Student: The target is a PadR N-terminal domain-containing transcription regulator from Nitrobacteraceae, and the binder is an 83-residue miniprotein.

Target: MTAPSSKGVAEGDLRLVALSLISEAPRHGYDVIQTVEKMTADWFLPSPNVVHPMLAKLVEERCLTASADPPRLFSITDEGRAYLEQHRERADAVLNRLKALGERVTRWRQALGVAERQKEADADSTEGLLDVLARAAMPRK

Starting design: SERERRERELRKLEEIAEEVAKSDDPDEKFEELLSELSPRARRVARISYEQVKEILGDFMDDLELRARFFRKMFSEFGEVFLR

Co-folded model of the target and the binder:
């Protein structure tokens, strides 16, 4: 137990996200944080105080290596790839959930921007604009 | 004034968002606090609440993310529809 847990993105899920991202290319810890933030359309920013110790733990467990000089560059090992493959369904599931969250946020922002412009032009349509906004944020469309 | 009333309602929305986000039962807490709002503000709040649940999905169990979404959505909806 290293940090207060979130049920939606468990500590173990964040480890798998980091391993997945680093498996594609070596990354700094900040790159991992920034990538998750971008993936969720700026709505989820993992704490550096959680991510950096997590990456250090993965190095200690031999799933990652870190460059000798700061800023540390993390690379995945054969052991890390094996661990990732052992948990591949879970890793893919959390990545897909984060991407889906970002897509829904993006659609909501677009709908809100449209509603705001229409309200400025026609104040009488508040009810209709709220209905449009509710439909625009629905998943799968 | 109208400006002052609008500002009070926006602050109330933010307070409700924070209380609901930290609650063990967000649905129950939301319905409990809804009566503190004017009829128009209730409609804005209800749509905001349903949008947070729809957007977050399984992430409703993530307390930090939930609090962030409630705060942002309630404030932004309030600014657009109660202004």
């Amino acid at each position: 137990m290293t940090a207060p847990s979130s049920k939606g993105v468990a500590e173990g899920d964040l480890r798998l996200v980091a391993l997945s991202l680093i498996s594609e290319a070596p990354r700094h810890g900040y790159d991992v944080i920034q990538t998750v933030e971008k993936m969720t359309a700026d709505w989820f920013l993992p704490s550096p105080n959680v991510v950096h110790p997590m990456l250090a733990k993965l190095v200690e467990e031999r799933c990652l290596t870190a460059s000798a000089d700061p800023p540390r560059l993390f690379s995945i090992t054969d052991e890390g790839r094996a661990y990732l493959e052992q948990h591949r369904e879970r890793a893919d599931a959390v990545l897909n959930r984060l991407k889906a969250l970002g897509e829904r946020v993006t659609r909501w922002r677009q709908a809100l921007g449209v509603a705001e412009r229409q309200k400025e032009a026609d104040a009488d349509s508040t009810e209709g604009l709220l209905d449009v906004l509710a439909r625009a944020a629905m998943p799968r469309k | 004034s109208e400006r002052e009333r609008r500002e009070r309602e926006l602050r109330k929305l933010e307070e409700i968002a924070e209380e609901v986000a930290k609650s063990d039962d967000p649905d129950e807490k939301f319905e409990e606090l809804l009566s503190e709002l004017s009829p128009r503000a209730r409609r804005v709040a209800r749509i905001s609440y349903e949008q947070v649940k729809e957007i977050l999905g399984d992430f409703m169990d993530d307390l930090e993310l939930r609090a962030r979404f409630f705060r942002k959505m309630f404030s932004e909806f309030g600014e657009v529809f109660l202004r």

How does the binder sit?

Tutor: Every structure and change in binding here is computed, not measured. The binder uses its third and fourth helices and the loop between them. Its Ile55, Phe59 and Phe69 cover a target patch that includes Trp43, Leu101 and Trp108, while its Phe81 lies among target Leu129, Leu130 and Leu133. This is our first template, the design each variant builds on and is compared with.

Student: Binder Leu65 touches target Phe44, and Phe77 touches target Trp108 and Leu133. Could leucine 65 to methionine with phenylalanine 77 to alanine give a tighter hold?

Tutor: Yes, a tighter hold is predicted, and this becomes the template. Met65 keeps its partner, while Ala77 retains only Trp108. The contacts don't explain the gain.

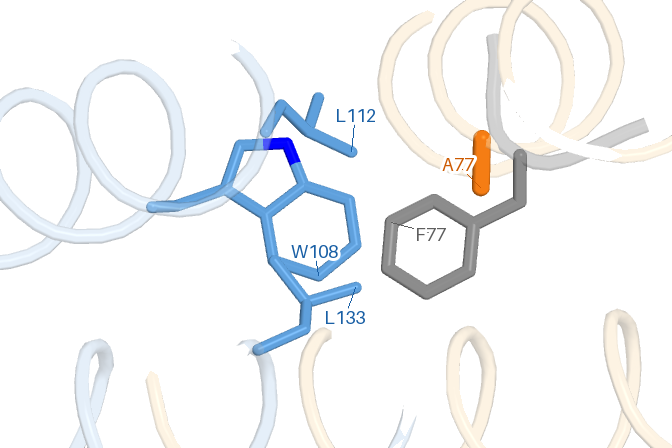
Phenylalanine 77 to alanine, with the old side chain gray, the new one orange, and target Trp108, Leu112 and Leu133 blue. The close-ups each come from a single predicted structure, whose polar contacts are dashed; the text follows the consensus of the predictions, so the two can differ.

Student: Binder Gln51 meets target Trp108 and Ala137, and Asp62 hydrogen-bonds to target Val9's backbone. Would ordering glutamine 51 to glutamate with aspartate 62 to proline give me a better binder?

Tutor: No, a worse one is expected, with no reliable placement. Proline cannot donate a backbone hydrogen bond, and glutamate brings charge to a nonpolar patch; either might hurt.

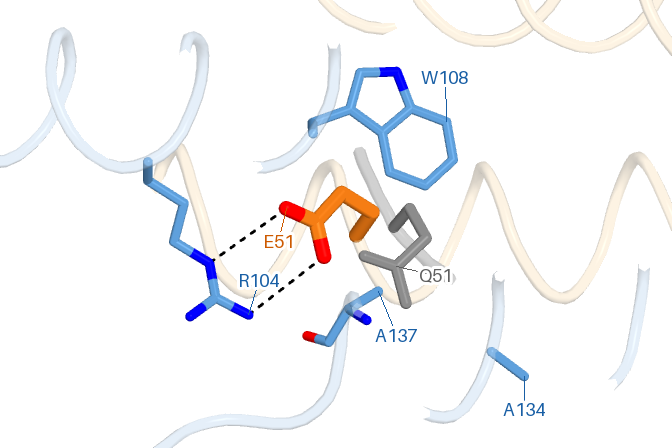
Glutamine 51 to glutamate, near target Trp108 and Ala137.

Student: Binder Asp61 grazes target Ser6 and Lys7, and Val80 rests against target Leu112 and Glu116. Is aspartate 61 to glutamine with valine 80 to glutamine stronger or weaker than the template?

Tutor: Weaker in the prediction, and its position is uncertain. Polar glutamine may suit Leu112 less well than valine does.

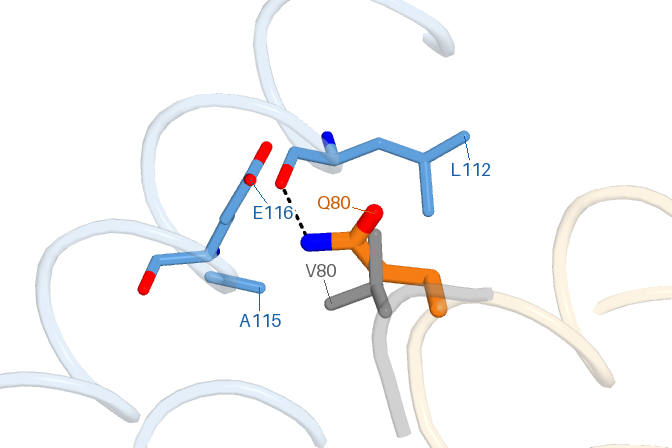
Valine 80 to glutamine, near target Leu112 and Glu116.

Student: Binder Phe69 touches target Trp43, Leu101 and Val105, and Glu76 bonds with target Trp108 and Arg109. Does phenylalanine 69 to alanine with glutamate 76 to arginine impair binding?

Tutor: No, predicted binding improves greatly, making this the template. Arg76 lies along target Trp108 and Leu112 and forms a salt bridge with Glu116. Ala69 keeps target Trp43, which now also meets binder Ile55 and Leu56. Removing the ring may let the helices settle around Trp43, though neither mutation can be credited alone.

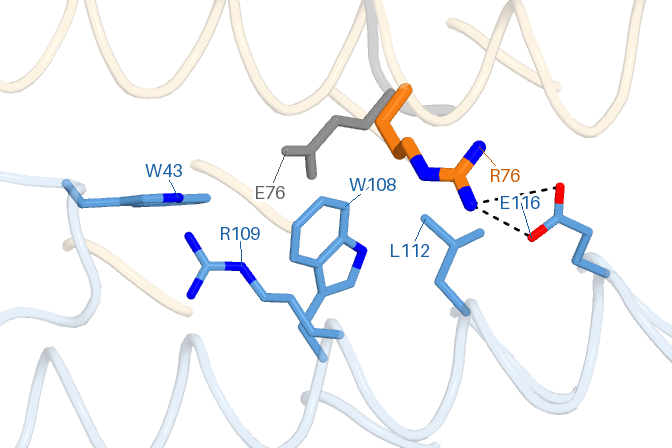
Glutamate 76 to arginine, near target Trp108, Arg109, Leu112 and Glu116.

Student: Binder Tyr49, Val52 and Leu63 make no lasting contact with the target. Could tyrosine 49 to phenylalanine, valine 52 to leucine and leucine 63 to arginine tighten the hold?

Tutor: Yes, the modelled hold is tighter, and all three join the template. None engages the target steadily, so any benefit may come through the binder's own fold.

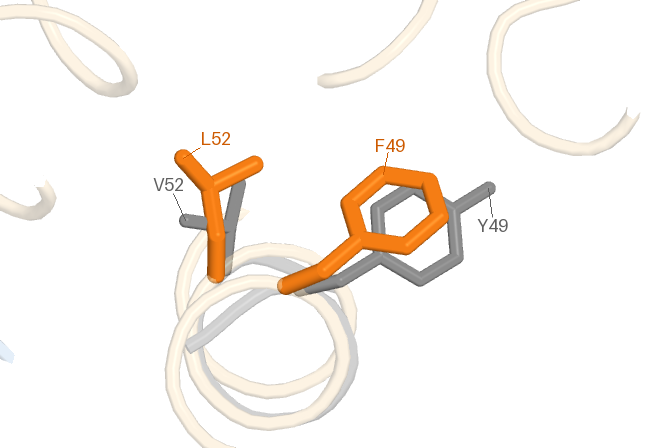
Valine 52 to leucine and tyrosine 49 to phenylalanine, with no target residue close enough to draw.

Student: Binder Ile55 nestles among target Trp43, Arg104, Val105 and Trp108, and Ala69 also touches Trp43. Would isoleucine 55 to tryptophan with alanine 69 to leucine be a better binder to order?

Tutor: No, it is predicted to be far worse, with no dependable fit. Both side chains grow, probably crowding the space around Trp43.

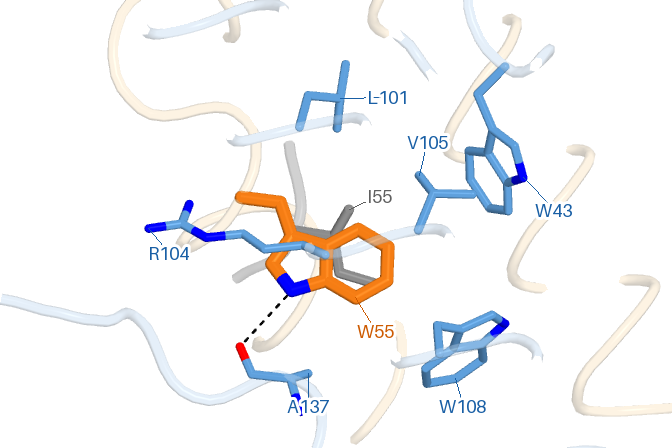
Isoleucine 55 to tryptophan, near target Trp43, Arg104 and Trp108.

Student: Binder Arg68 pairs with target Glu37, bonds to Asp42's backbone and touches Trp43 and Leu45. Is arginine 68 to leucine, with the nestled isoleucine 55 to phenylalanine, stronger or weaker?

Tutor: Much weaker, as computed, and no clear arrangement emerges. Leucine cannot make arginine's polar bonds, and the ring may fit isoleucine's niche poorly.

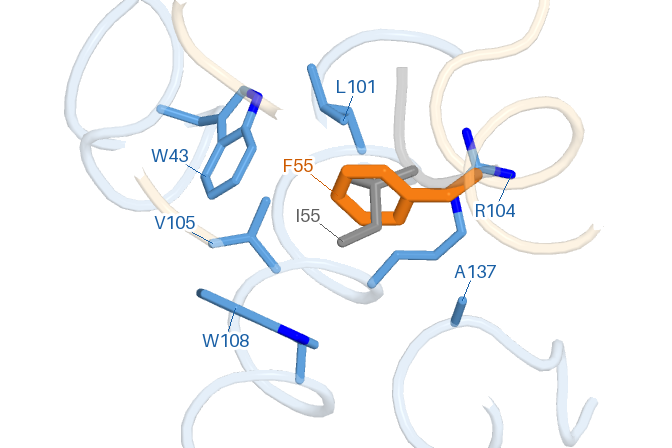
Isoleucine 55 to phenylalanine, near target Trp43, Val105 and Trp108.

Student: Binder Arg76 and Val80 both meet target Leu112 and Glu116, and the arginine also reaches Trp108. Does arginine 76 to lysine with valine 80 to tryptophan impair binding?

Tutor: Yes, predicted binding suffers. Lys76 keeps the salt bridge but loses Trp108. Trp80 reaches target Ala115 and Leu129, while binder Phe81 loses target Leu112 and Thr126, so the new ring may displace its neighbor.

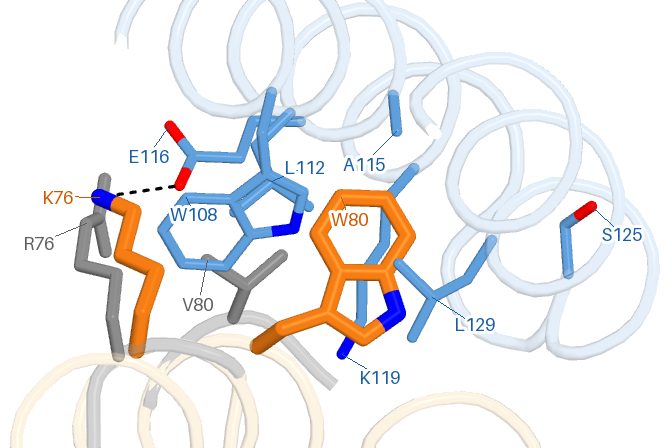
Valine 80 to tryptophan and arginine 76 to lysine, near target Trp108, Leu112 and Glu116.

Student: Binder Gln51 now hydrogen-bonds to target Trp108 and Leu133's backbone, and Asp62 touches target Gly8. Could glutamine 51 to phenylalanine with aspartate 62 to isoleucine tighten the hold?

Tutor: No, a far looser hold is expected, without a trustworthy pose. Phenylalanine cannot supply those hydrogen bonds, which may contribute.

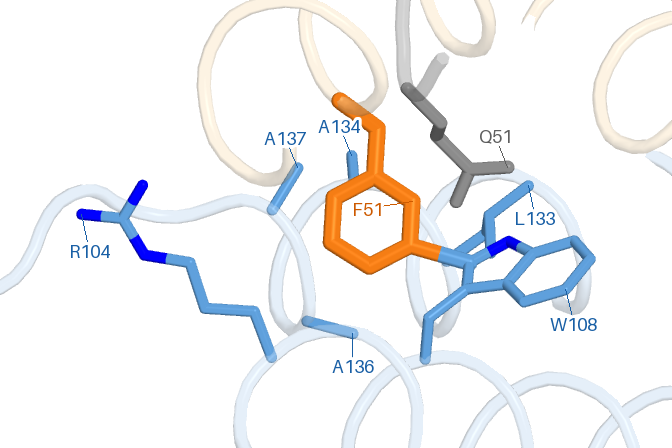
Glutamine 51 to phenylalanine, near target Trp108 and Leu133.

Student: Binder Arg43 pairs with target Glu127, and Ile55 sits against target Val105 and Trp108. Would ordering arginine 43 to tyrosine with isoleucine 55 to arginine improve on the template?

Tutor: No, the prediction is much worse and leaves the placement unresolved. Giving up a salt bridge and pushing positive charge into a greasy niche beside target Arg104 are both plausible costs.

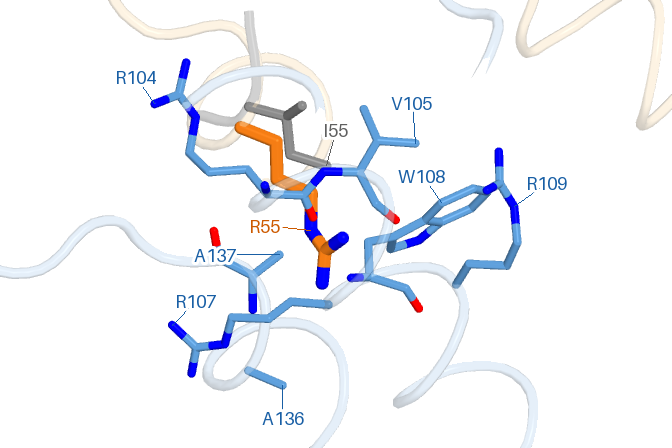
Isoleucine 55 to arginine, overlaid on the template's pose, near target Arg104, Val105 and Trp108.

Student: Binder Asp62 touches target Gly8, and Met65 touches target Phe44. Which describes aspartate 62 to asparagine with methionine 65 to tyrosine, stronger or weaker?

Tutor: Weaker, by prediction. Tyr65 adds target Leu45 and Pro46, while Asn62 slips away from Gly8. The loop contact may matter, or the rigid ring may fit less well despite touching more.

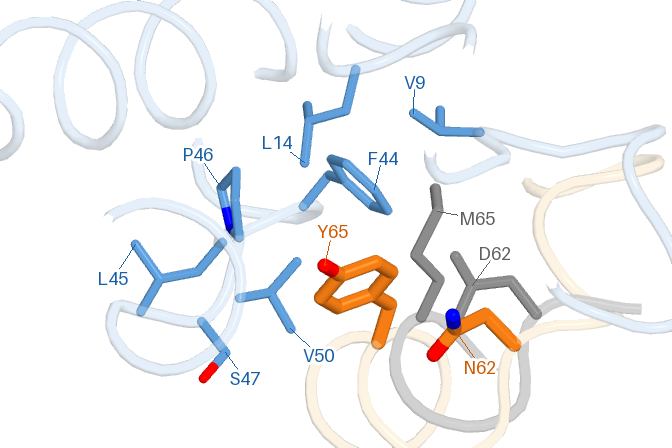
Methionine 65 to tyrosine and aspartate 62 to asparagine, near target Phe44, Leu45 and Pro46.

Student: Binder Glu54 touches target Pro139, Phe59 fits among target Val9, Arg97, Leu98 and Leu101, and Ala69 meets target Trp43. Do glutamate 54 to alanine, phenylalanine 59 to leucine and alanine 69 to threonine impair binding?

Tutor: Yes, computed binding falls sharply, with no settled pose. Leucine may underfill the ring's site, or threonine may crowd Trp43.

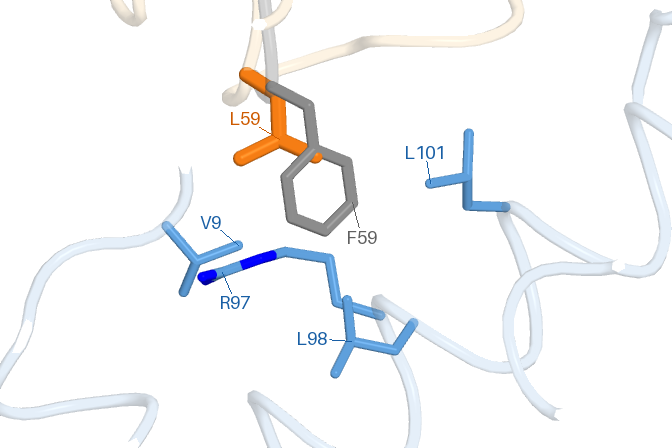
Phenylalanine 59 to leucine, near target Val9, Arg97, Leu98 and Leu101.

Student: Binder Glu54, Asp62 and Arg68 meet target Pro139, Gly8 and Glu37, respectively. Could glutamate 54 to asparagine, aspartate 62 to threonine and arginine 68 to histidine give a tighter hold?

Tutor: No, the modelled hold is far looser. Asn54 keeps its partner, but Thr62 does not. His68 bonds to target Trp43's backbone yet misses Glu37 and Asp42, suggesting that arginine's reach and charge matter.

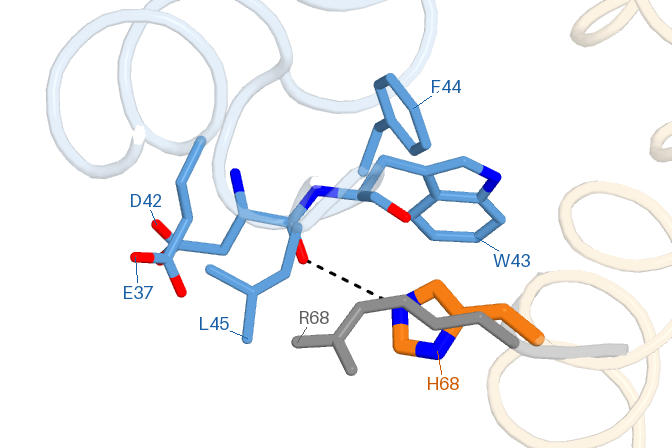
Arginine 68 to histidine, near target Glu37, Asp42 and Trp43.

Student: Binder Phe59 lies by target Arg97 and Leu98, Arg76 pairs with target Glu116, and Arg83 brushes target Lys119. Would ordering phenylalanine 59 to lysine, arginine 76 to isoleucine and arginine 83 to tryptophan get me a better binder?

Tutor: No, a far worse one is expected, with no convincing placement. Lysine may be repelled by Arg97, and isoleucine cannot form the salt bridge.

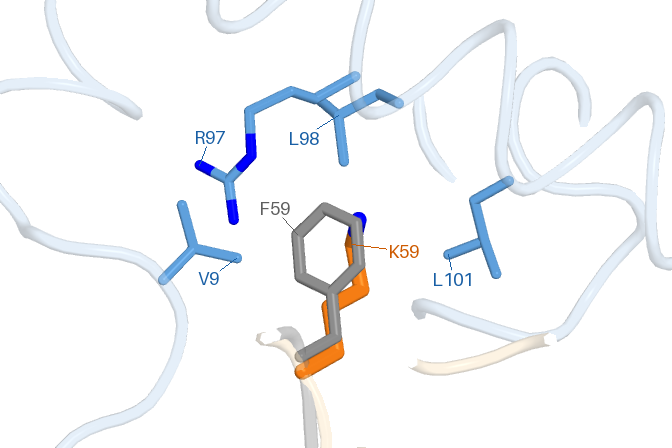
Phenylalanine 59 to lysine, overlaid on the template's pose, near target Arg97, Leu98 and Leu101.

Student: Binder Asp61 skims target Lys7, Arg76 spans target Trp108 and Glu116, and Phe81 fills the target's leucine cluster. Is the variant with aspartate 61 to glutamine, arginine 76 to tryptophan and phenylalanine 81 to glutamine stronger or weaker?

Tutor: It is predicted to be weaker, and the binder shifts. Gln61 bonds to Lys7's backbone, but Trp76 trades the salt bridge for a hydrogen bond and Gln81 retains only target Leu129. Those losses probably outweigh the gain.

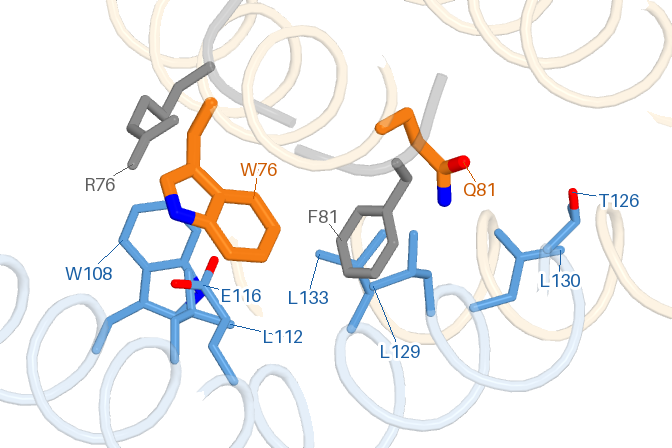
Phenylalanine 81 to glutamine and arginine 76 to tryptophan, near target Leu112, Glu116, Leu129 and Leu133.

Student: Binder Glu54 touches target Pro139, Asp58 grazes target Arg97, and Phe81 occupies that same cluster. Do glutamate 54 to aspartate, aspartate 58 to glutamate and phenylalanine 81 to valine impair binding?

Tutor: Yes, modelled binding weakens. Glu58 gains a salt bridge with Arg97, but Asp54 loses Pro139 and Val81 reaches only target Leu130 and Leu133. Valine seems too small to span the cluster.

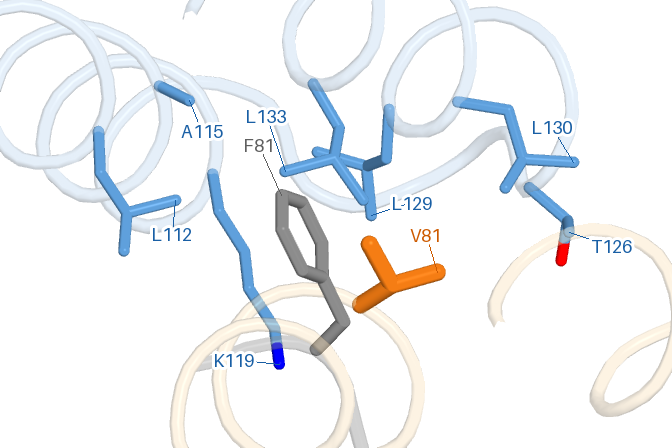
Phenylalanine 81 to valine, near target Leu112, Leu129, Leu130 and Leu133.

Student: Binder Ile47 rests on target Leu130 and Ala134, Ile55 lies by target Trp43 and Trp108, and Asp61 skims target Lys7. Could isoleucine 47 to asparagine, isoleucine 55 to glutamine and aspartate 61 to histidine tighten the hold?

Tutor: No, the predicted hold is much looser and the pose doubtful. Two hydrophobic side chains become amides, which likely suit these surfaces poorly.

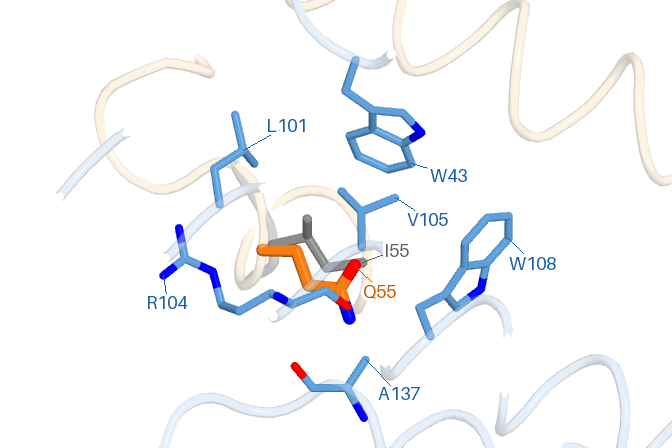
Isoleucine 55 to glutamine, overlaid on the template's pose, near target Trp43, Val105 and Trp108.

Student: Binder Val44 touches target Leu130, and Arg68 bonds with target Glu37 and Asp42. Would ordering valine 44 to asparagine with arginine 68 to glutamate give me something better?

Tutor: No, something far worse, as computed. The binder moves, and Asn44 hydrogen-bonds to target Asp131, but Glu68 finds no lasting partner. The target's two acidic residues probably repel it.

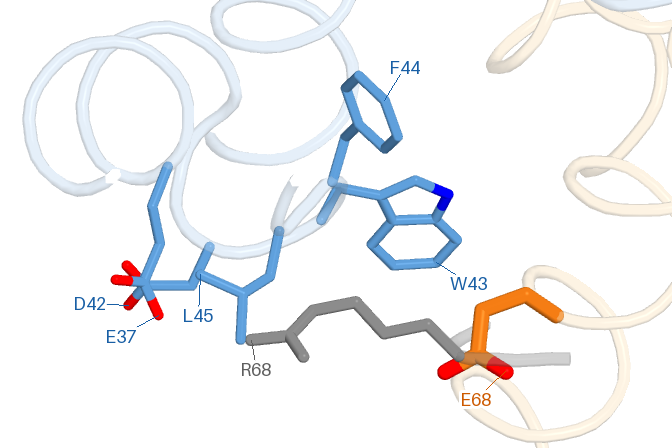
Arginine 68 to glutamate, near target Glu37, Asp42 and Trp43.

Student: Binder Arg68 pairs with target Glu37, and Val80 meets target Leu112 and Glu116. Does arginine 68 to methionine with valine 80 to glutamate impair binding?

Tutor: Yes, severely in the prediction, which offers no reliable pose. Methionine has length without charge, and the new glutamate may repel Glu116.

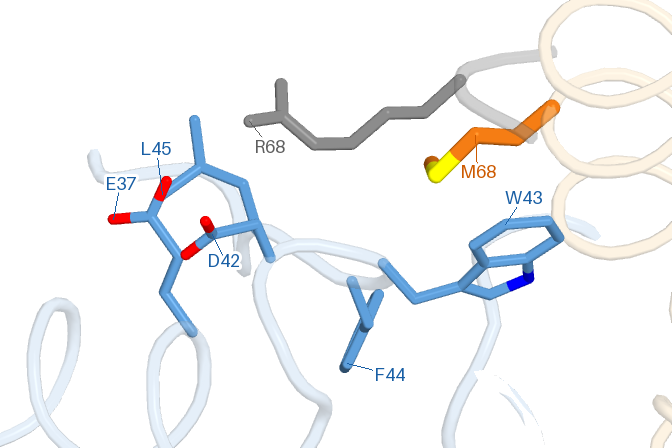
Arginine 68 to methionine, near target Glu37, Asp42 and Leu45.

Student: Which design comes out best?

Tutor: The template carrying Phe49, Leu52, Arg63, Met65, Ala69, Arg76 and Ala77. It is predicted to bind far better than the starting design, with a confidently modelled interface.

Final design: SERERRERELRKLEEIAEEVAKSDDPDEKFEELLSELSPRARRVARISFEQLKEILGDFMDDREMRARAFRKMFSRAGEVFLR

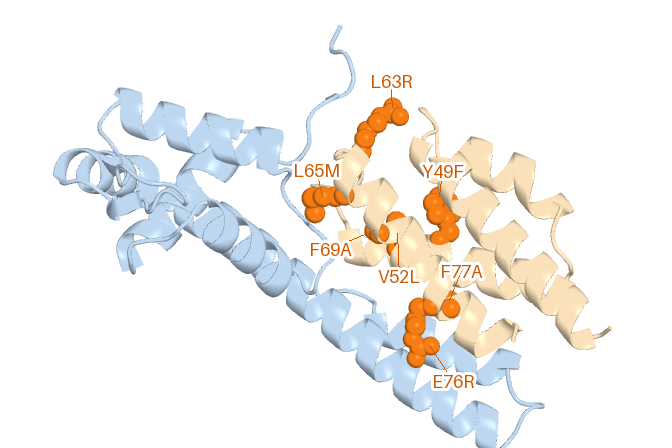
The final complex, with the target pale blue, the binder pale orange, and side chains that differ from the start as orange spheres.

Student: So what does this target want from a binder?

Tutor: The mutations come in groups, so lessons about single positions are inferences. The predictions favor hydrophobic side chains of matching size: binder Ile55 between target Trp43 and Trp108, Phe59 against target Leu98 and Leu101, and Ile47, Val80 and Phe81 on the target's leucine cluster. Alanine serves at binder positions 69 and 77.

They also favor binder Arg68 and Arg76, which lie against the target's tryptophans while reaching its Glu37 and Glu116, and a neutral hydrogen-bonding glutamine at binder position 51. On the binder, they argue against aromatic or polar residues at 55, giving up the rings at 59 and 81, polar or bulky residues at 80, and replacing either of those arginines.